# Nanobody design against a DUF218 domain-containing protein

The target is a DUF218 domain-containing protein from Candidatus Uhrbacteria bacterium.

Target sequence: MNSRRIEAVTVMFCGPHDNDGMVSFRRVDHAITVANRESSPLLLAGDARRGYDLVLFRIRAIEGGVRDVQNLYHPKANTLSDAGSLARQLLTPRFQQVVEILLVTDSWHMARASCMLAGELARICQGRTFTLVSKDVTIGPTPPEHVLDGELRGKEDYLRGAYGQRAVVQPFGKPSAGRV

Starting nanobody, numbered sequentially along the chain: EVQLVESGGGLVQAGDSLRLSCTASGRLSDSYFVAWFRQAPGKEREFVSVISWDRRIPDYADSVRGRFSISADSAKNTVYLQMNSLKPEDTAVYYCAVVDRSRNYYDLFNLESWHWGQGTQVTVSS

Computed backbone of the complex, before any changes:
């Protein structure tokens, strides 16, 4: 097809990993389900903390039936860089017609992730409007208090440090690591 | 107990090609990943390439993409790594490793749970 239109993408922010891998692979499996239902490309944003994580996730997605899987690698990824990597990818010719973004991350992180993504989209993809659809995954009990505090603090820091993001006001702050 | 034997290493010049083999002593499960890692002197072991044993789906580290090709021959119980356009930076001990990706997430996610070969030396001179 000479003019195939890609109007939606599914993006997974890889997020923090647990020691036994269950959280990480459940997140990937949820992203695969979302991408297959939407028949969309799947974009995997993150780092190479273990040197091979995105490769394993990409192969799992292909085996799960996703026809178009792309890694958005950043060497020291956090939520800010994941959002930025997606926004810059959406400027490439292949994604110029995208109007819908299905965001996959953990339920406890979705508020900050979507806020920062909206902010980075407004900053980087000026003049474009996107529908951001939350497709969070719930992975057991509420995270420890320090994780939730990091979400709040990171959101506040993002909003305070957003000098160049005048067009998008979001209630969320700094990168997913939550450490300031 | 599966034994992995790497072979095909050696001394070559920059720009040359070399093919590594990894032969398993017993039948590999359909749910295995078979991978190559490498370790240069003074550096940590790093990922090179992986293939799913049953589906033949390959992937590569960015540093070797386009130059290296992984393949499998189930009749010979062997995985190959074709290394083209070799550079001095490719000098390392190359290790073959396997993991059963269907057993549990911990094994797949943690390299210490993988089963490793003994390695084969590749040296690329300028």
């Amino acid at each position: 097809m000479n003019s195939r239109r890609i109007e939606a993408v599914t993006v997974m922010f890889c997020g923090p990993h647990d020691n036994d891998g269950m959280v990480s692979f459940r997140r990937v499996d949820h992203a695969i389900t979302v991408a297959n239902r939407e028949s969309s490309p799947l974009l995997l944003a993150g780092d190479a903390r273990r040197g091979y994580d995105l490769v394993l996730f990409r192969i799992r997605a292909i085996e799960g039936g996703v026809r178009d899987v792309q890694n958005l690698y950043h060497p020291k990824a956090n939520t800010l860089s994941d959002a930025g990597s997606l926004a810059r990818q959406l400027l490439t010719p292949r994604f110029q017609q995208v109007v819908e973004i299905l965001l996959v991350t953990d339920s406890w992180h979705m508020a900050r992730a979507s806020c920062m993504l909206a902010g980075e989209l407004a900053r980087i993809c000026q003049g474009r409007t996107f529908t951001l659809v939350s497709k969070d995954v719930t992975i057991g009990p509420t995270p420890p208090e320090h994780v939730l505090d990091g979400e709040l603090r990171g959101k506040e820091d993002y909003l305070r440090g957003a000098y160049g993001q005048r067009a998008v006001v979001q209630p969320f702050g700094k990168p997913s690591a939550g450490r300031v | 107990e599966v034994q992995l034997v790497e072979s095909g290493g050696g001394l070559v010049q920059a720009g040359d090609s070399l093919r590594l083999s990894c032969t398993a002593s017993g039948r590999l499960s359909d749910s295995y990943f078979v991978a190559w890692f490498r370790q240069a002197p003074g550096k940590e072991r790093e990922f090179v390439s992986v293939i799913s044993w049953d589906r033949r789906i390959p992937d590569y580290a960015d540093s070797v993409r386009g130059r290296f090709s992984i393949s499998a021959d189930s009749a010979k119980n062997t995985v190959y790594l074709q290394m083209n356009s070799l550079k001095p930076e490719d000098t390392a001990v190359y290790y073959c490793a396997v993991v059963d990706r269907s057993r549990n997430y911990y094994d797949l996610f943690n390299l210490e749970s993988w089963h490793w070969g003994q390695g084969t030396q590749v040296t690329v001179s300028s």

All structures and binding outcomes here are computed predictions, not measurements.

## CDR2 and CDR3 across the interface

The first design carries four mutations: D to W at position 59 in CDR2, and R to H at 101, F to L at 109 and L to S at 111 in CDR3. It is predicted to bind much worse than the starting nanobody, which remains the reference (the best design so far). In the reference, binder D59 and R101 form salt bridges with target R58 and E63, binder F109 nestles among target residues including F25 and F57, and binder L111 rests on target Y52. The mutations remove charged groups and trim hydrophobic ones, but the model cannot place the variant reliably, so the cause is uncertain.

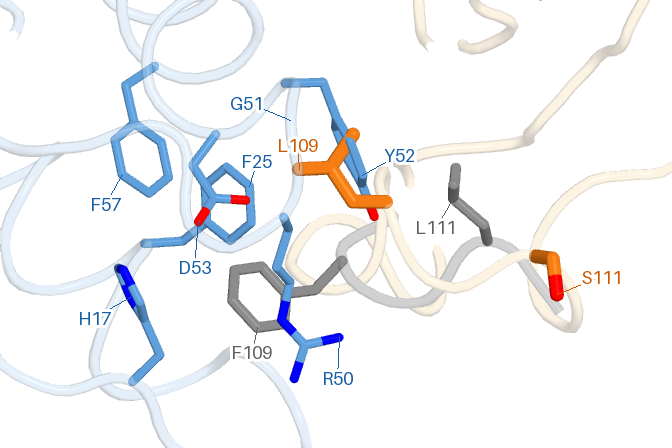
F to L at 109 and L to S at 111, overlaid on the reference pose near target F25, Y52 and F57, with old side chains gray, new ones orange and target residues blue. Here and below, any dashes link polar atoms that lie close in one sampled model; the text follows the consensus of the predictions, so the two can differ.

Changing V to T at position 50 in CDR2 and Y to F at 105 in CDR3 is predicted to impair binding severely. Binder V50 touches target I59, while binder Y105 lies against target G21, M22 and F25. One site gains a hydroxyl and the other loses one. No dependable pose emerges to show which matters.

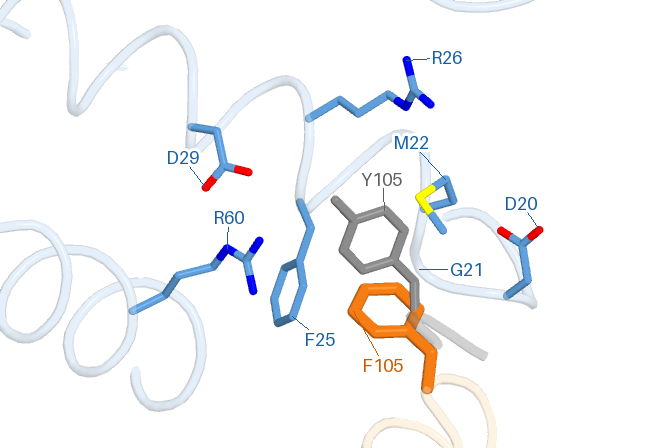
Y to F at 105, near target G21, M22 and F25.

With V to E at position 50 alone, the nanobody is predicted to bind far worse. Its docking is uncertain, but a carboxylate beside hydrophobic target I59 would probably give up water without finding a compensating charge.

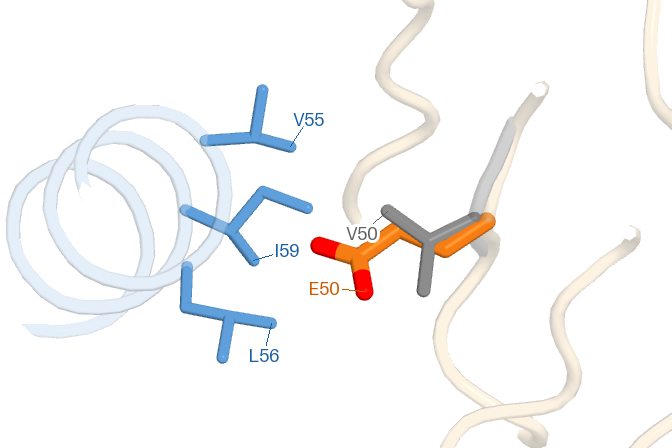
V to E at 50, overlaid on the reference pose near target V55, L56 and I59.

Two CDR3 mutations, R to Y at position 101 and F to Y at 109, are predicted to impair binding greatly. The first removes the charge that pairs with target E63, and the second adds a hydroxyl to a ring packed against target F25 and F57. Either could be costly, and the model offers no trustworthy complex.

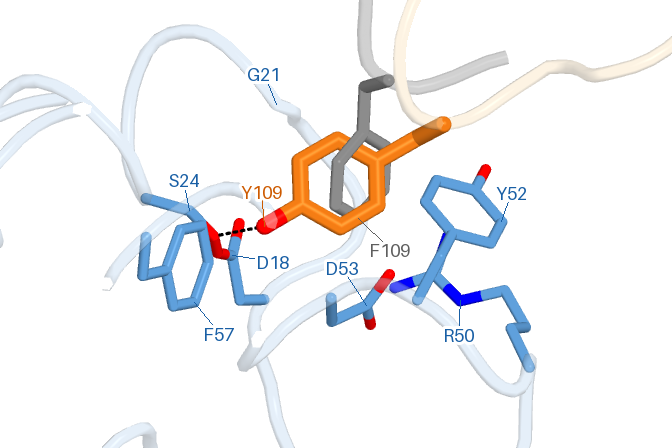
F to Y at 109, near target R50, Y52, D53 and F57.

The next design combines R to K at position 55 in CDR2 with Y to S at 105, Y to R at 106 and N to P at 110 in CDR3. It is predicted to bind much worse. Binder R55 only grazes target E63, but the two tyrosines cover the target's N19 to M22 loop, and binder N110 hydrogen-bonds to target R50 and the backbone of target N19. Losing both rings and that amide may undo CDR3's hold, though the new arrangement is unresolved.

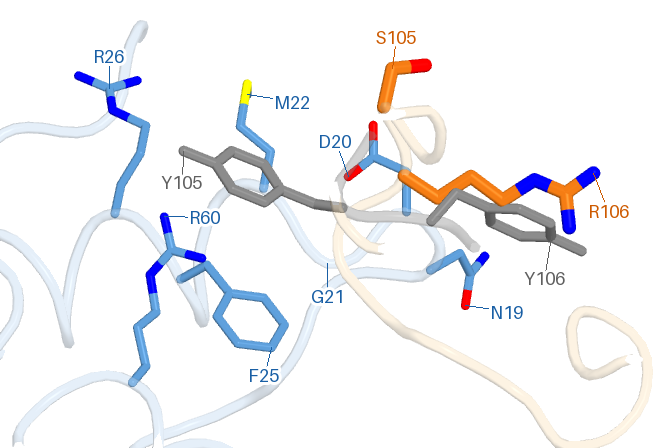
Y to S at 105 and Y to R at 106, overlaid on the reference pose near target N19, D20, G21 and M22.

Together, R to I at position 55, D to G at 59, R to E at 101 and F to S at 109 are predicted to impair binding sharply. No clear pose results. Judging from the reference, the salt bridges to target R58 and E63 would go, binder E101 could repel target E63, and serine would leave much of the phenylalanine's space empty.

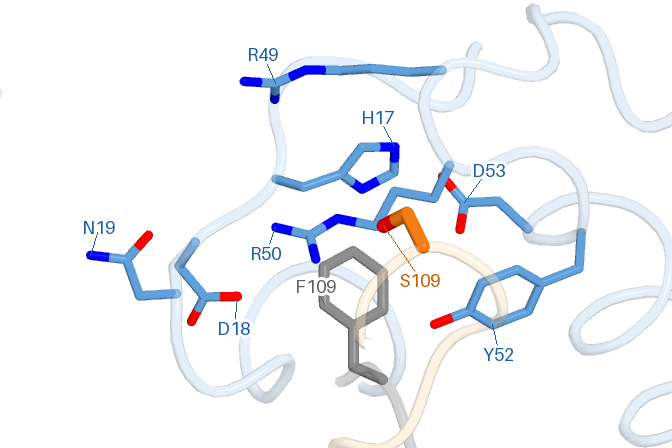
F to S at 109, overlaid on the reference pose near target R50, Y52 and D53.

A design with S to R at position 52, D to Q at 54 and D to N at 59 in CDR2, plus Y to R at 105, is predicted to bind far worse. Removing binder D54's charge near target E63 might help. However, the design also replaces binder S52, which hydrogen-bonds to E63, neutralizes the partner of target R58 and puts a charge where a ring meets target M22 and F25. Without a reliable structure, these effects cannot be separated.

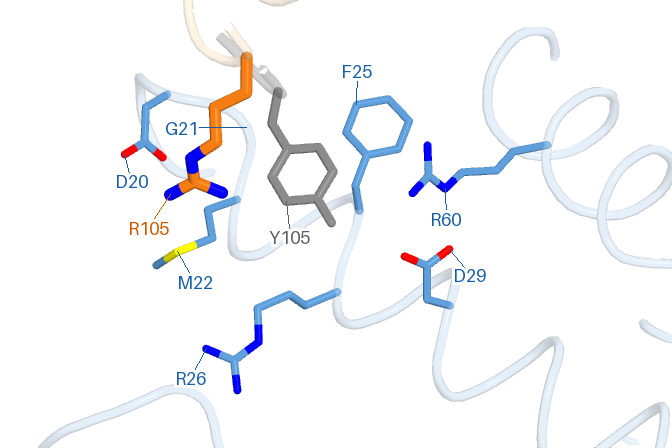
Y to R at 105, overlaid on the reference pose near target M22, F25, R26 and R60.

## CDR2 beside target I59 and E63

On its own, S to Y at position 52 is predicted to impair binding. Like the serine, the tyrosine hydrogen-bonds to target E63. It also packs against that residue and target I59, and bonds to the I59 backbone. Meanwhile, binder Y105 moves from target G21 and M22 toward R60, and binder Y106 shifts from target N19 to G21 and M22. The bulky ring may gain local contacts at the expense of the fit elsewhere.

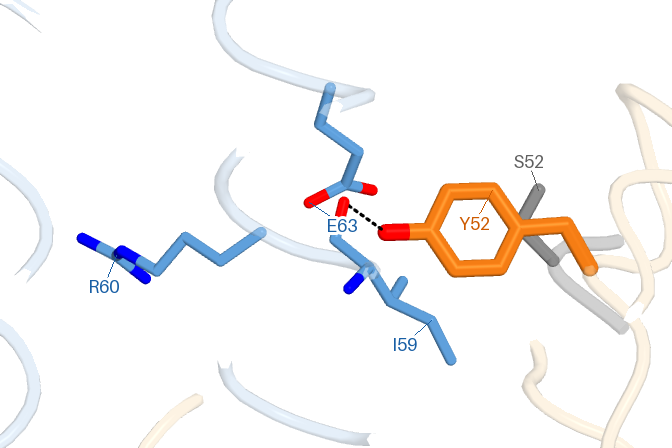
S to Y at 52, near target I59, R60 and E63.

With V to Y at position 50 and R to F at 101, the design is predicted to bind much worse. Tyrosine may crowd the space valine occupies beside target I59, and phenylalanine cannot form a salt bridge with target E63. Both explanations are tentative because the pose is uncertain.

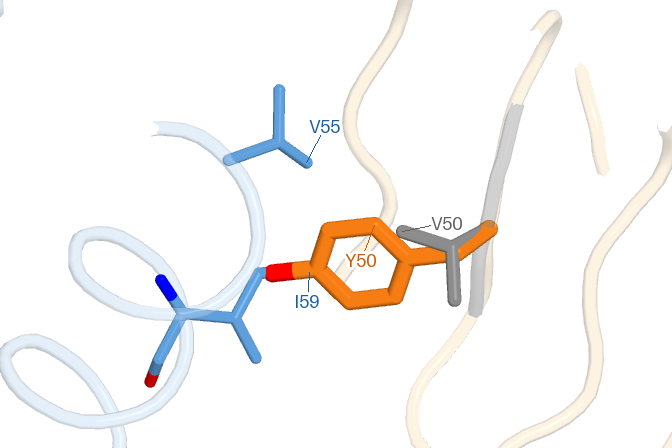
V to Y at 50, overlaid on the reference pose near target V55 and I59.

## CDR3 and the target loops

The mutation L to M at position 111 is predicted to impair binding. Methionine still rests on target Y52, but binder F109 loses its packing with target R50, and binder N110 loses its bond to the target N19 backbone. Branched leucine may hold this stretch of CDR3 in place better than flexible methionine.

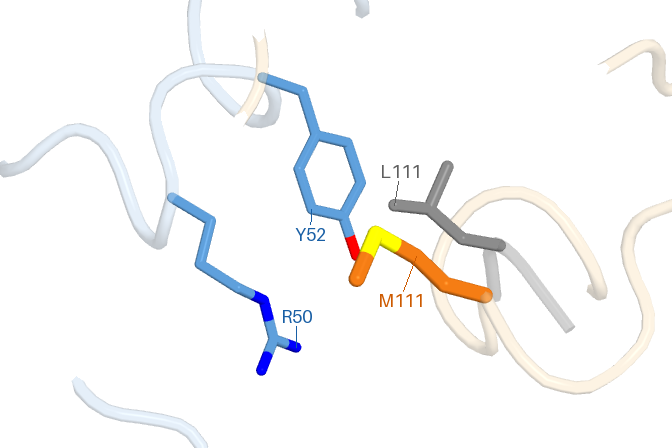
L to M at 111, near target R50 and Y52.

Changing Y to D at position 106 is predicted to improve binding, and this design becomes the reference. The tyrosine packs on target N19 and D20 and shares a backbone hydrogen bond with D20, whereas the aspartate bonds to the target G21 backbone. That bond may help, but the contacts do not fully explain the gain: aspartate sits near the like charge of target D20, and binder N110 loses its bond to target N19.

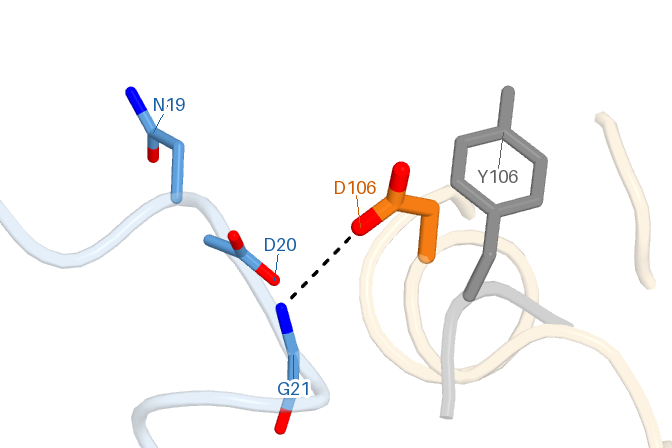
Y to D at 106, near target N19, D20 and G21.

Adding S to T at position 52 and F to L at 109 gives a design predicted to bind better, and both mutations carry forward. Binder T52 only brushes target I59 and E63, without serine's hydrogen bond. Binder L109 makes fewer contacts than phenylalanine but keeps target F25, target D53 and a backbone bond to target Y52. Elsewhere, binder Y105 gains packing and a hydrogen bond with target R60, binder V50 leaves target I59, and framework R65 moves away from the like charge of target R58. The benefit may come from this resettling, and neither mutation can be credited alone.

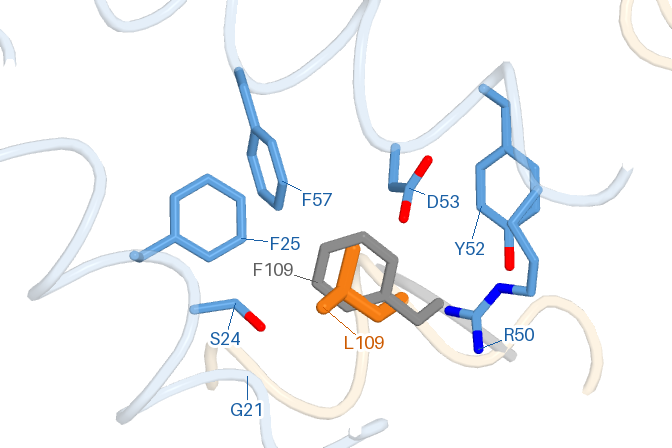
F to L at 109, near target F25, Y52, D53 and F57.

The next design changes P to T at position 58 in CDR2, and Y to W at 105, D back to Y at 106 and D to R at 107 in CDR3. It is predicted to improve binding and becomes the reference. Binder position 58 hardly touches target R58 before or after. Binder W105 lies on target M22 and R26, giving up G21, F25 and R60, while binder Y106 packs on target M22 and bonds to it backbone to backbone. Binder R107 reaches target D20, where aspartate had no lasting contact, and binder L108 and L109 gain backbone bonds to D20. Replacing two acidic residues near an acidic loop plausibly lets the backbones pair, though individual contributions are unknown.

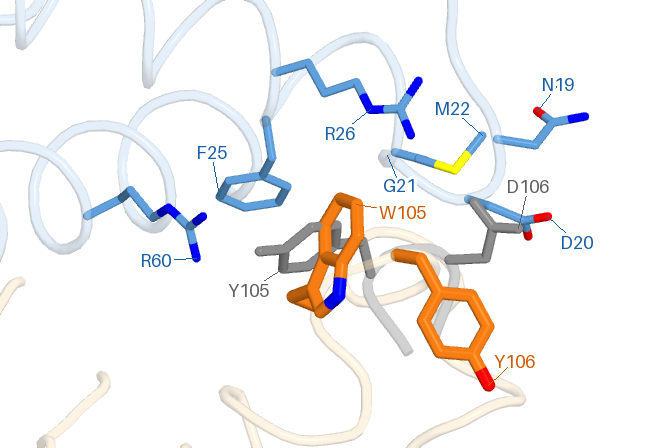
Y to W at 105 and D to Y at 106, near target D20, M22 and R26.

## The hydrophobic patch and its rim

In CDR1, F to D at position 33 is predicted to impair binding. Phenylalanine covers target L56 and I59, which the short, charged aspartate scarcely reaches. Binder R55 also loses contact with target E63, and binder Y106 its backbone bond to target M22. This patch appears to need a hydrophobic partner.

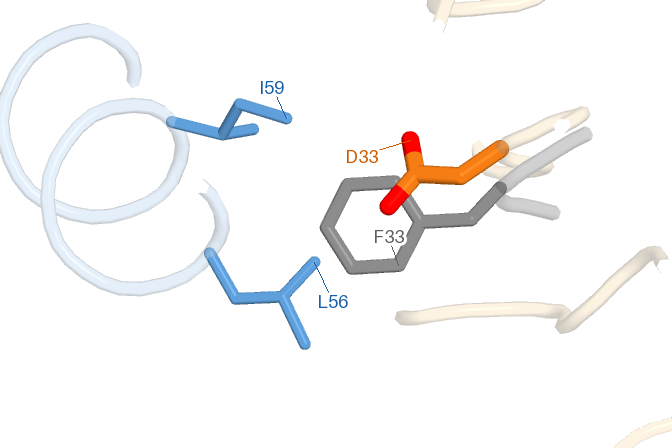
F to D at 33, near target L56 and I59.

Reverting L to F at position 109 yields a design predicted to bind worse. In the current reference, leucine packs among target D20, G21, F25, Y52, D53 and F57. The ring adds target S24, R50 and L56, but position 109 loses backbone bonds to target D20 and R50, and binder Y106 and L108 lose theirs to target M22 and D20. Here the smaller leucine seems to let CDR3 lie closer along the target loop.

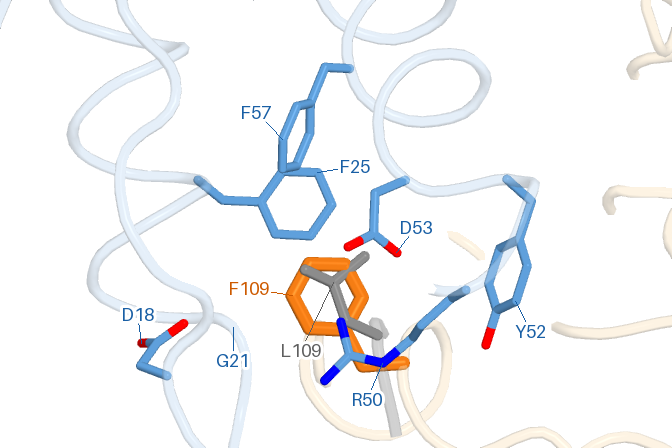
L to F at 109, near target G21, F25, R50 and F57.

The mutation R to K at position 55 is predicted to leave binding about the same, so the reference keeps arginine. Both side chains pack against target E63, and lysine adds a salt bridge. It may be worth little because binder R101 already pairs with that glutamate.

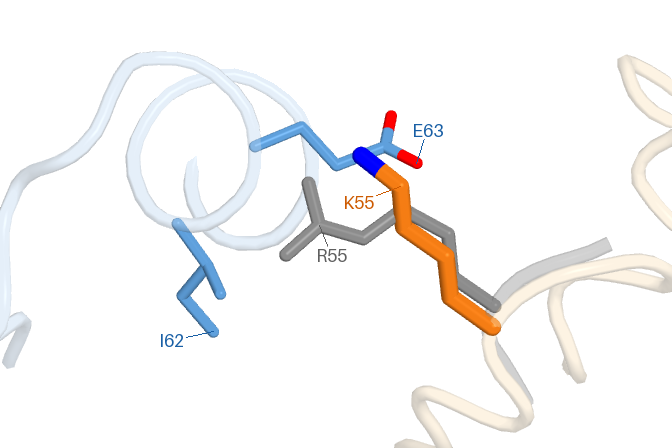
R to K at 55, near target I62 and E63.

## The interface as a whole

The best design carries S to T at 52, P to T at 58, Y to W at 105, D to R at 107 and F to L at 109. It is predicted to bind far better than the starting nanobody, with a confidently modelled interface.

Final sequence: EVQLVESGGGLVQAGDSLRLSCTASGRLSDSYFVAWFRQAPGKEREFVSVITWDRRITDYADSVRGRFSISADSAKNTVYLQMNSLKPEDTAVYYCAVVDRSRNWYRLLNLESWHWGQGTQVTVSS

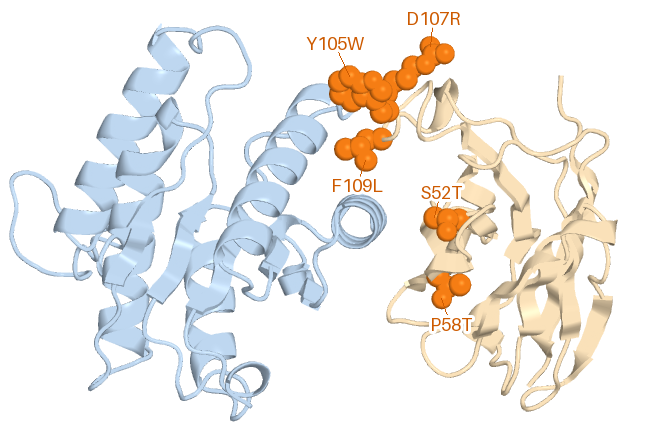
The final complex, with the target pale blue, the binder pale orange and side chains that differ from the start as orange spheres.

The predictions favor hydrophobic cover for the target's V55 to I62 helical face, supplied by binder F33, I57 and framework F47. Target Y52 is met by binder L111 and framework F37 and F47. Around these patches, the favored designs keep binder D59 opposite target R58 and binder R101 opposite target E63, although neither is mutated in isolation. Either R or K serves at binder position 55.

In CDR3, the predictions favor backbone pairing with target N19, D20 and M22, through binder positions 106, 108, 109 and 110. The best arrangement has aromatic residues at binder 105 and 106 over target M22, arginine at 107 beside target D20, and leucine at 109 against target F25 and F57. Preferences here can depend on the neighbors, as position 106 shows.

The models disfavor acidic residues at binder 33 and 50, a bulky ring at 52, methionine at 111 and, in the final loop, phenylalanine at 109. Extra side-chain contacts appear to be a poor trade when they disturb CDR3's fit along the target loop.